# Mutational analysis of a minibinder against an Actinomycetes monooxygenase

The target was a monooxygenase from Actinomycetes.

Target sequence: MAEPETFRAVLHMEITPGTGQEFEETWRDIARTISEQPANLGQWLLRESGSEGSYYVMTDWADEASFREFELSAPHVENRKRLGRYRRAGSMATMRLIGRAGLEAA

Starting binder sequence: SKKREKLIKELEKLIKLFEVFLKQFKKFLKEMKEKGELGKLLENFDFKVYGDNYDYFVKRFSKIFKELN

Predicted complex (target, then binder):
Amino acid sequence: MAEPETFRAVLHMEITPGTGQEFEETWRDIARTISEQPANLGQWLLRESGSEGSYYVMTDWADEASFREFELSAPHVENRKRLGRYRRAGSMATMRLIGRAGLEAA
Amino acid sequence: SKKREKLIKELEKLIKLFEVFLKQFKKFLKEMKEKGELGKLLENFDFKVYGDNYDYFVKRFSKIFKELN
């Protein structure tokens, strides 16, 4: 089988102090709706070690086209607004998963 | 011809998605104008996301037109 062409989007977010629990609950609610997308392969919320206000939000997709279609969907525009309420600063990077190690054989 | 039919189908889908993008971008710009925030546009996170989406469309259209030749 050829290497997977998983497309990954990673957001870094600095959130408003004191709103971490609300942000995390909001992310979890949004994640349920994203899980309904057949092309979504996974989602992760990471809190940066030693920084309670710094988070990474990761999503994996079957391909870039699927990500772009989802990103432009009306529900996801609303999702971005909901998360954006907490965001004081942020950046986004998109990438392809070109290697993976340490997983058990399927 | 099968390859050409597939590319035209892809092009039609891409055009429809691009229309959605333009509609959303226009709405976003209108909202920024109403808030008096057009002077901060280049620093706005959502504007950067729209720019990234635009780059995707440019690349995608270019590839399809190249392959149709």

None of these binders was made or assayed, and all structures and binding effects are predictions.

## 1. Tyr56Glu

In the starting binder, the initial parent sequence, Tyr56 on helix 2 lay against target Glu64 and Arg68. The candidate bearing Tyr56Glu was predicted to underperform the parent by a wide margin and was dropped. No reliable complex could be modelled. Losing the ring and placing a negative charge near target Glu64 may both have hurt.

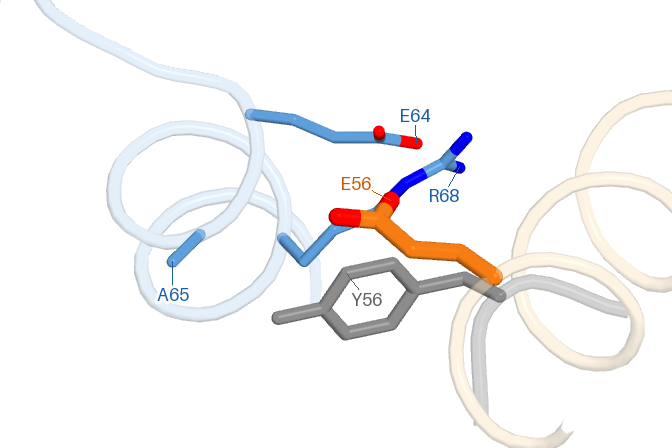
Tyr56Glu overlaid on the parent pose, with the old side chain in gray, the new one in orange, and target Glu64, Ala65 and Arg68 in blue. Each close-up shows one of several predicted models, with close polar atoms joined by dashes; the discussion ignores those that don't recur across predictions.

## 2. Val20Ile/Asp52Asn

Binder Val20, on helix 1, grazed target Leu72, while Asp52, on helix 2, formed a salt bridge with target Arg68 and touched Met92. Checked in silico, Val20Ile/Asp52Asn looked neutral and was not adopted. Ile20 remained peripheral, and Asn52 hydrogen-bonded to target Arg68 and Thr94 while still touching Met92. These bonds may have offset the lost charge pair.

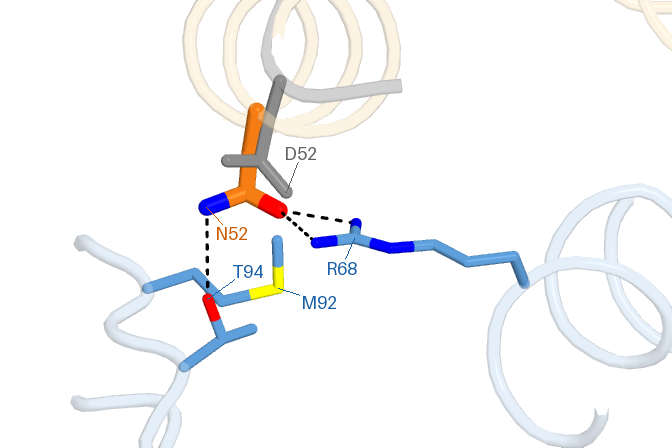
Asp52Asn with target Arg68, Met92 and Thr94.

## 3. Asn53Leu

Binder Asn53, on helix 2, hydrogen-bonded to target Arg68 and Glu71. Compared with the parent sequence, the Asn53Leu candidate showed a gain in predicted affinity and became the new parent. Leu53 rested against target Arg68, Glu71 and Leu72. Binder Val49 and Tyr50 also engaged target Arg80, although binder Asp52 lost its salt bridge. Leucine probably suited the nonpolar surface formed by target Leu72 and the aliphatic stems of its charged neighbours.

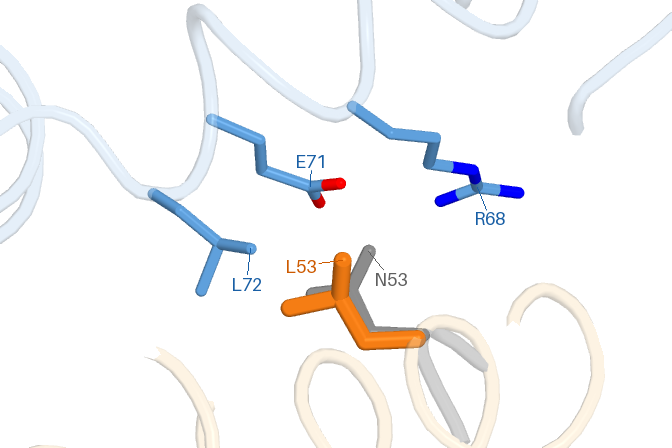
Asn53Leu with target Arg68, Glu71 and Leu72.

## 4. Leu53Ile

Leu53Ile moved the branch point of the side chain contacting target Arg68, Glu71 and Leu72. With it included, the binder was expected to track the parent sequence closely, and leucine was retained. Ile53 touched target Glu71 and Leu72 but not Arg68, and binder Val49 left target Arg80. Hydrophobic bulk seemed to matter more than exact shape.

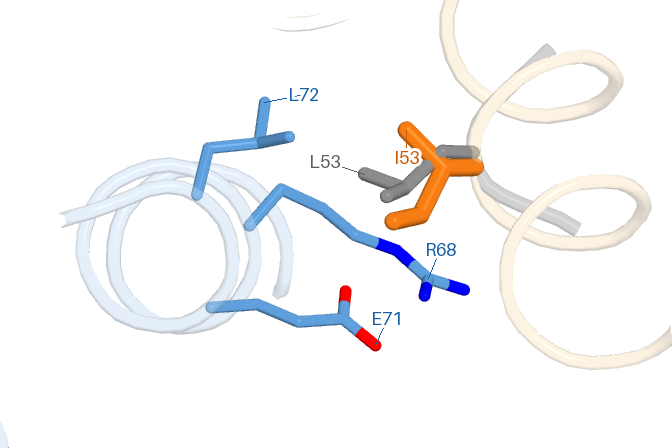
Leu53Ile with target Arg68, Glu71 and Leu72.

## 5. Val20Leu/Arg60Phe

Binder Val20 and Arg60, the latter on helix 2, made only glancing contact with target Leu72 and Ala65, respectively. Introducing Val20Leu/Arg60Phe was predicted to lower binding sharply, and the parent sequence stood. The candidate had no dependable bound structure, so contacts could not explain the loss or assign it to either mutation.

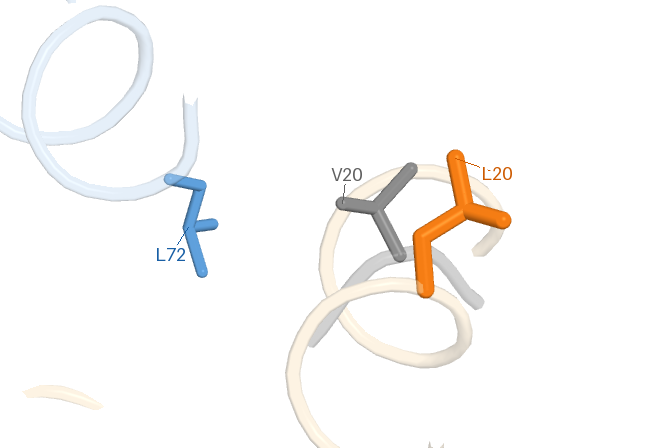
Val20Leu overlaid on the parent pose, beside target Leu72.

## 6. Lys27Asp/Gly51Met

Binder Lys27, on helix 1, sat near the like charge of target Lys81, while Gly51, on helix 2, had no persistent target contact. The modelled interaction of the Lys27Asp/Gly51Met candidate gained strength over the parent sequence, and both mutations were carried forward. Neither new residue steadily touched the target, but binder Asp52 regained its salt bridge with target Arg68. Relief of charge repulsion and a steadier helix without glycine were both plausible causes, and could not be separated.

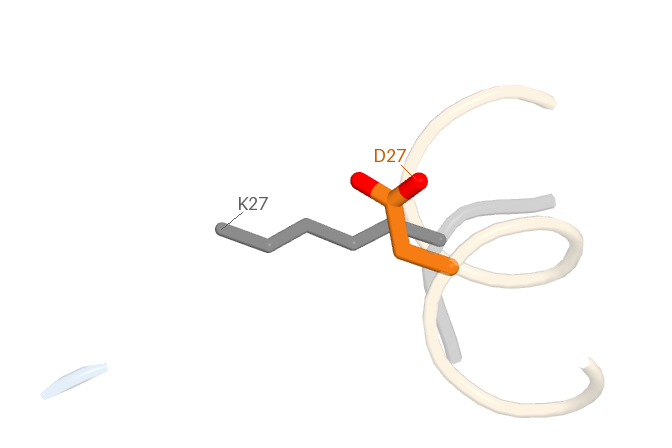
Lys27Asp, with no target residue near enough to be drawn.

## 7. Val20Tyr

Val20Tyr placed a large aromatic residue where valine had only brushed target Leu72. Evaluated computationally, it looked like a downgrade and was set aside. Tyr20 made fuller contact with target Leu72, so the contacts did not account for the decline.

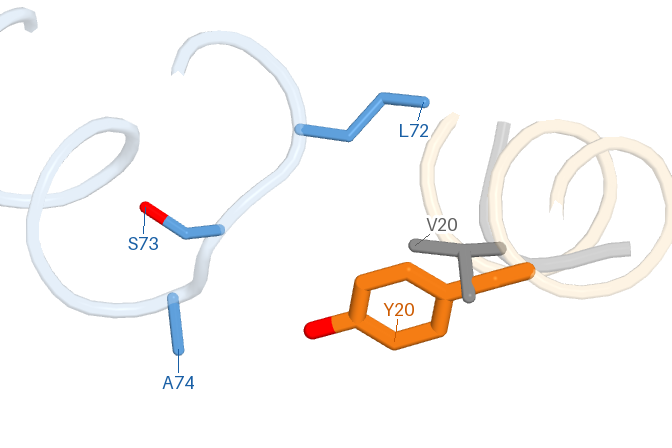
Val20Tyr with target Leu72, Ser73 and Ala74.

## 8. Leu53Ile

Leu53Ile recurred in the parent sequence carrying Lys27Asp/Gly51Met, where leucine still met target Arg68, Glu71 and Leu72. Relative to that parent, the candidate showed essentially no change in predicted affinity and was not adopted. Ile53 again kept target Glu71 and Leu72, suggesting that its contact with Arg68 was dispensable.

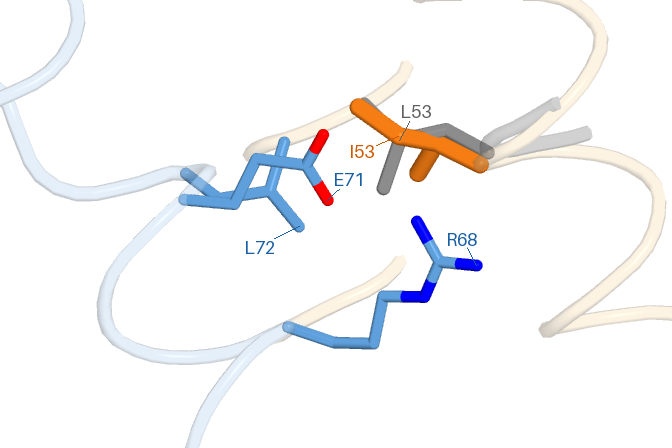
Leu53Ile beside target Arg68, Glu71 and Leu72.

## 9. Gln24Ser/Leu53Gly

Binder Gln24, on helix 1, hydrogen-bonded to the backbone of target Leu72, and binder Leu53 covered target Arg68, Glu71 and Leu72. With Gln24Ser/Leu53Gly present, the binder was expected to fall far short of the parent sequence, which was kept. Ser24 merely skimmed target Val77, and Gly53 made no lasting contact. A new salt bridge from binder Glu31 to target Lys81 apparently could not compensate for the lost hydrogen bond and packing. Glycine may also have loosened the helix.

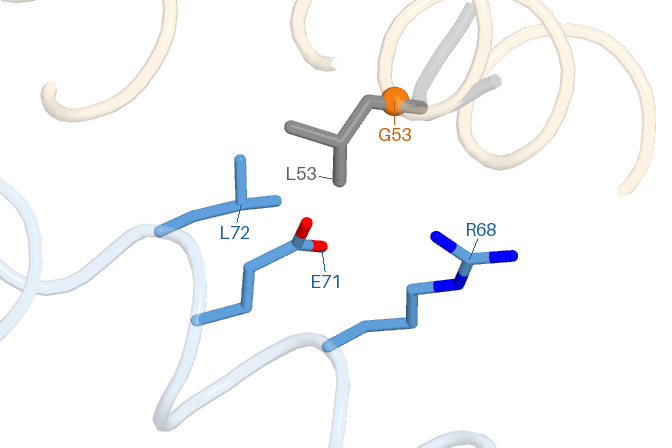
Leu53Gly with target Arg68, Glu71 and Leu72.

## 10. Lys13Asn/Val49Glu/Leu53Lys

Binder Lys13, on helix 1, lightly touched target Glu69. On helix 2, Val49 leaned on target Arg80, and Leu53 on target Arg68, Glu71 and Leu72. The computed interaction of the Lys13Asn/Val49Glu/Leu53Lys candidate lost strength against the parent sequence, and the mutations were discarded.

Asn13 had no stable contact, and Glu49 formed a salt bridge with target Arg80. Lys53 still reached target Glu71 and Leu72 but brought positive charge near Arg80, which lost its hydrogen bond to binder Tyr50. Packing against target Met92 also disappeared. Together, these costs may have outweighed the new salt bridge.

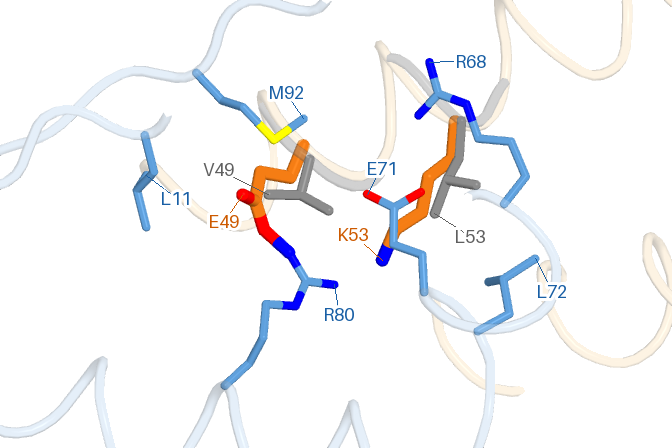
Leu53Lys and Val49Glu with target Leu11, Arg68, Glu71, Leu72, Arg80 and Met92.

## 11. Gln24Asp/Tyr56Gln/Arg60Ile

In the binder, Gln24 bonded to the target Leu72 backbone, Tyr56 lay on target Glu64 and Arg68, and Arg60 grazed target Ala65. The candidate bearing Gln24Asp/Tyr56Gln/Arg60Ile was predicted to perform far below the parent sequence and was dropped. Its placement on the target was uncertain. The result resembled that of Tyr56Glu, consistent with a need for the ring, although the other mutations may have contributed.

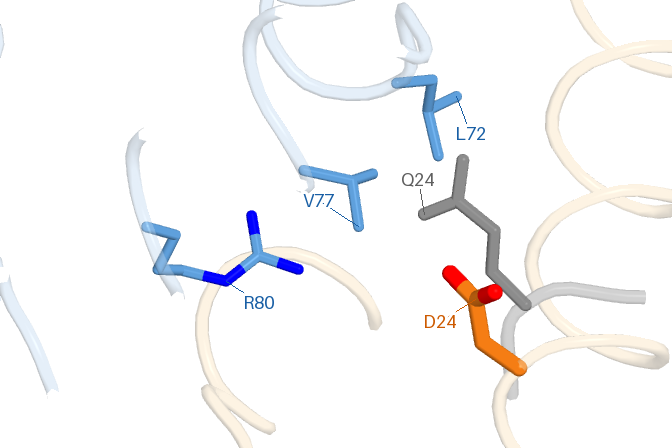
Gln24Asp overlaid on the parent pose, with target Leu72, Val77 and Arg80.

## 12. Gln24Leu/Phe45Val/Tyr50Asn

On binder helix 2, Phe45 nestled among target Leu11, Arg80, Arg87, Gly90, Ser91 and Met92. Binder Tyr50 and Gln24 hydrogen-bonded to target Arg80 and the Leu72 backbone, respectively. In silico, Gln24Leu/Phe45Val/Tyr50Asn looked like a severe downgrade and was not retained.

Leu24 lay against target Val77, Val45 reached only target Gly90, and Asn50 had no steady partner. Binder Asp46 and Val49 also disengaged from target Arg80. The unravelling of contacts around that arginine was a likely cause, though no single mutation could be blamed.

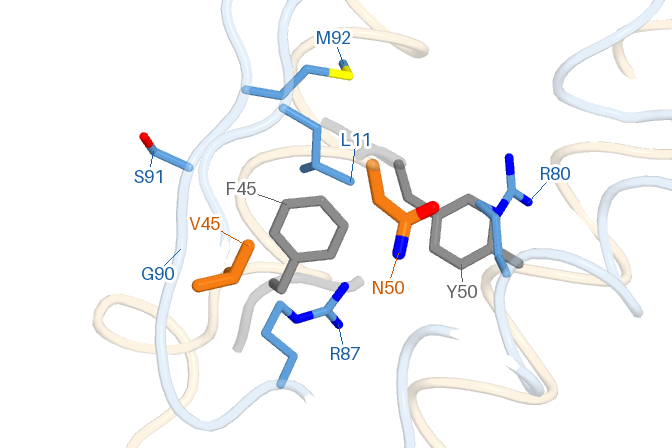
Phe45Val and Tyr50Asn with target Leu11, Arg80, Arg87, Gly90, Ser91 and Met92.

## 13. Phe45Pro

Phe45Pro replaced only the ring that spanned target Leu11, Arg80, Arg87 and the Gly90 to Met92 strand. Introducing it was predicted to lower binding, so phenylalanine stayed. Pro45 touched just target Gly90, and binder Asp46 and Val49 again lost target Arg80. This suggested that the large ring both filled the site and positioned its neighbours, though proline may also have altered the backbone.

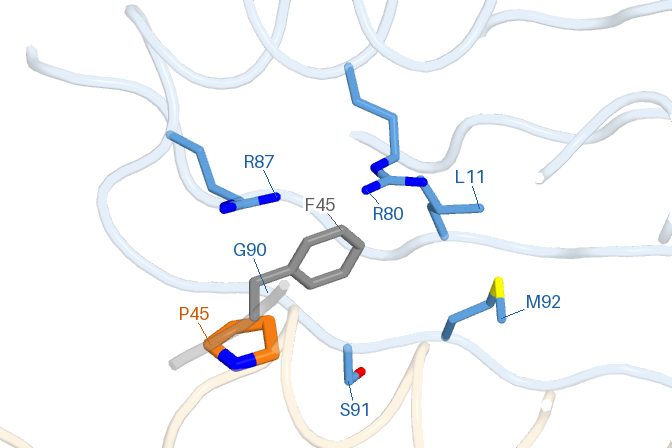
Phe45Pro with target Leu11, Arg80, Arg87, Gly90, Ser91 and Met92.

## 14. Tyr56Phe

Tyr56Phe removed the hydroxyl from the ring resting on target Glu64 and Arg68. The modelled interaction weakened relative to the parent sequence, and tyrosine was kept. Phe56 preserved those contacts and added target Ala65, so lost packing did not explain the result. The hydroxyl may suit these charged surroundings, although no specific hydrogen bond was identified.

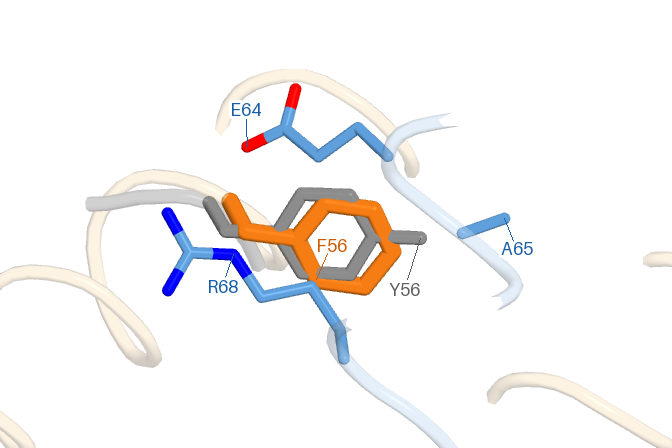
Tyr56Phe with target Glu64, Ala65 and Arg68.

## 15. Phe28Leu/Asp52Ser/Leu53Ile

Binder Phe28, on helix 1, made no sustained target contact. Binder Asp52 paired with target Arg68 and touched Met92, while binder Leu53 met target Arg68, Glu71 and Leu72. The candidate bearing Phe28Leu/Asp52Ser/Leu53Ile was predicted to outperform the parent sequence and replaced it.

Leu28 stayed off the interface, Ser52 hydrogen-bonded to target Arg68, and Ile53 contacted target Glu71 and Leu72. Binder Tyr56 gained target Ala65, while binder Phe45 lost target Met92. Because Leu53Ile alone had been neutral, the gain probably arose from the other mutations or from the combination.

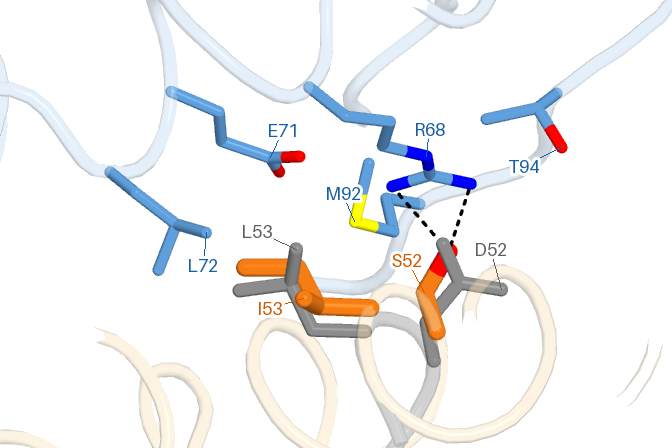
Leu53Ile and Asp52Ser with target Arg68, Glu71, Leu72, Met92 and Thr94.

## 16. Tyr50Trp/Ser52Trp/Lys59Asn

On binder helix 2, Tyr50 and Ser52 hydrogen-bonded to target Arg80 and Arg68, respectively, and Lys59 formed a salt bridge with target Glu64. With Tyr50Trp/Ser52Trp/Lys59Asn included, the binder was expected to trail the parent sequence by a large margin, and the candidate was dropped. Trp50 and Asn59 held no steady contacts. Trp52 settled on target Ser91 and Met92, while binder Phe45 lost target Ser91 and binder Lys48 lost its bond to the target Gly90 backbone. The added bulk apparently could not replace the polar interactions.

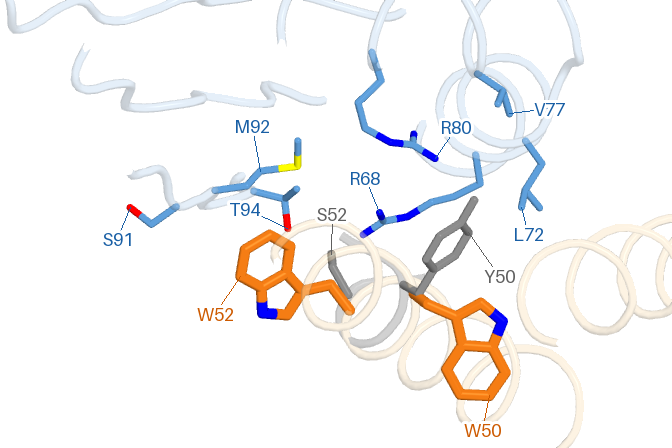
Ser52Trp and Tyr50Trp with target Arg68, Leu72, Val77, Arg80, Ser91, Met92 and Thr94.

## Final design and target preferences

Candidate 15 was the best overall. It differed from the start by Lys27Asp/Phe28Leu/Gly51Met/Asp52Ser/Asn53Ile, was predicted to bind far better, and had a confidently modelled interface.

Final binder sequence: SKKREKLIKELEKLIKLFEVFLKQFKDLLKEMKEKGELGKLLENFDFKVYMSIYDYFVKRFSKIFKELN

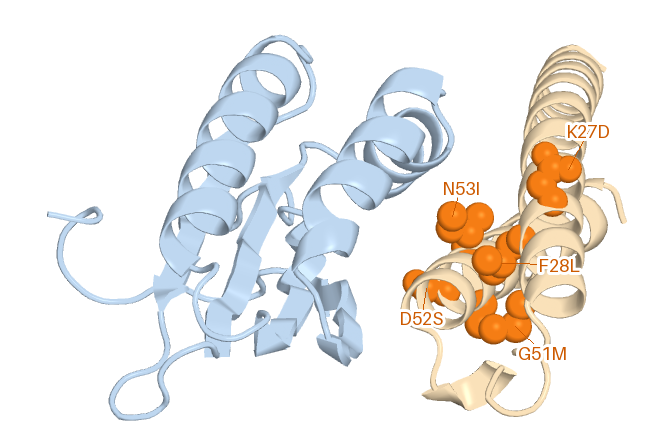
The final complex, with the target in pale blue, the binder in pale orange, and side chains that differ from the start as orange spheres.

The predictions favored an interface carried mainly by binder helix 2: a large ring at Phe45 against the target strand around Gly90, leucine or isoleucine at position 53 against target Glu71 and Leu72, and tyrosine at position 56 over target Glu64 and Arg68. From helix 1, binder Leu17, Phe21 and Gln24 joined Phe57 of helix 2 around target Leu72.

The favored designs also gave the target's charges polar partners: binder Asp46 and Tyr50 for target Arg80, a small hydrogen-bonding residue at position 52 for target Arg68, and binder Lys59 for target Glu64. None of these was varied alone.

The predictions disfavored replacing binder Phe45 or Tyr56 and placing tyrosine at position 20. Combined mutations further argued against glycine or lysine at position 53, tryptophans at positions 50 and 52, and positive charge near target Arg80 or Lys81.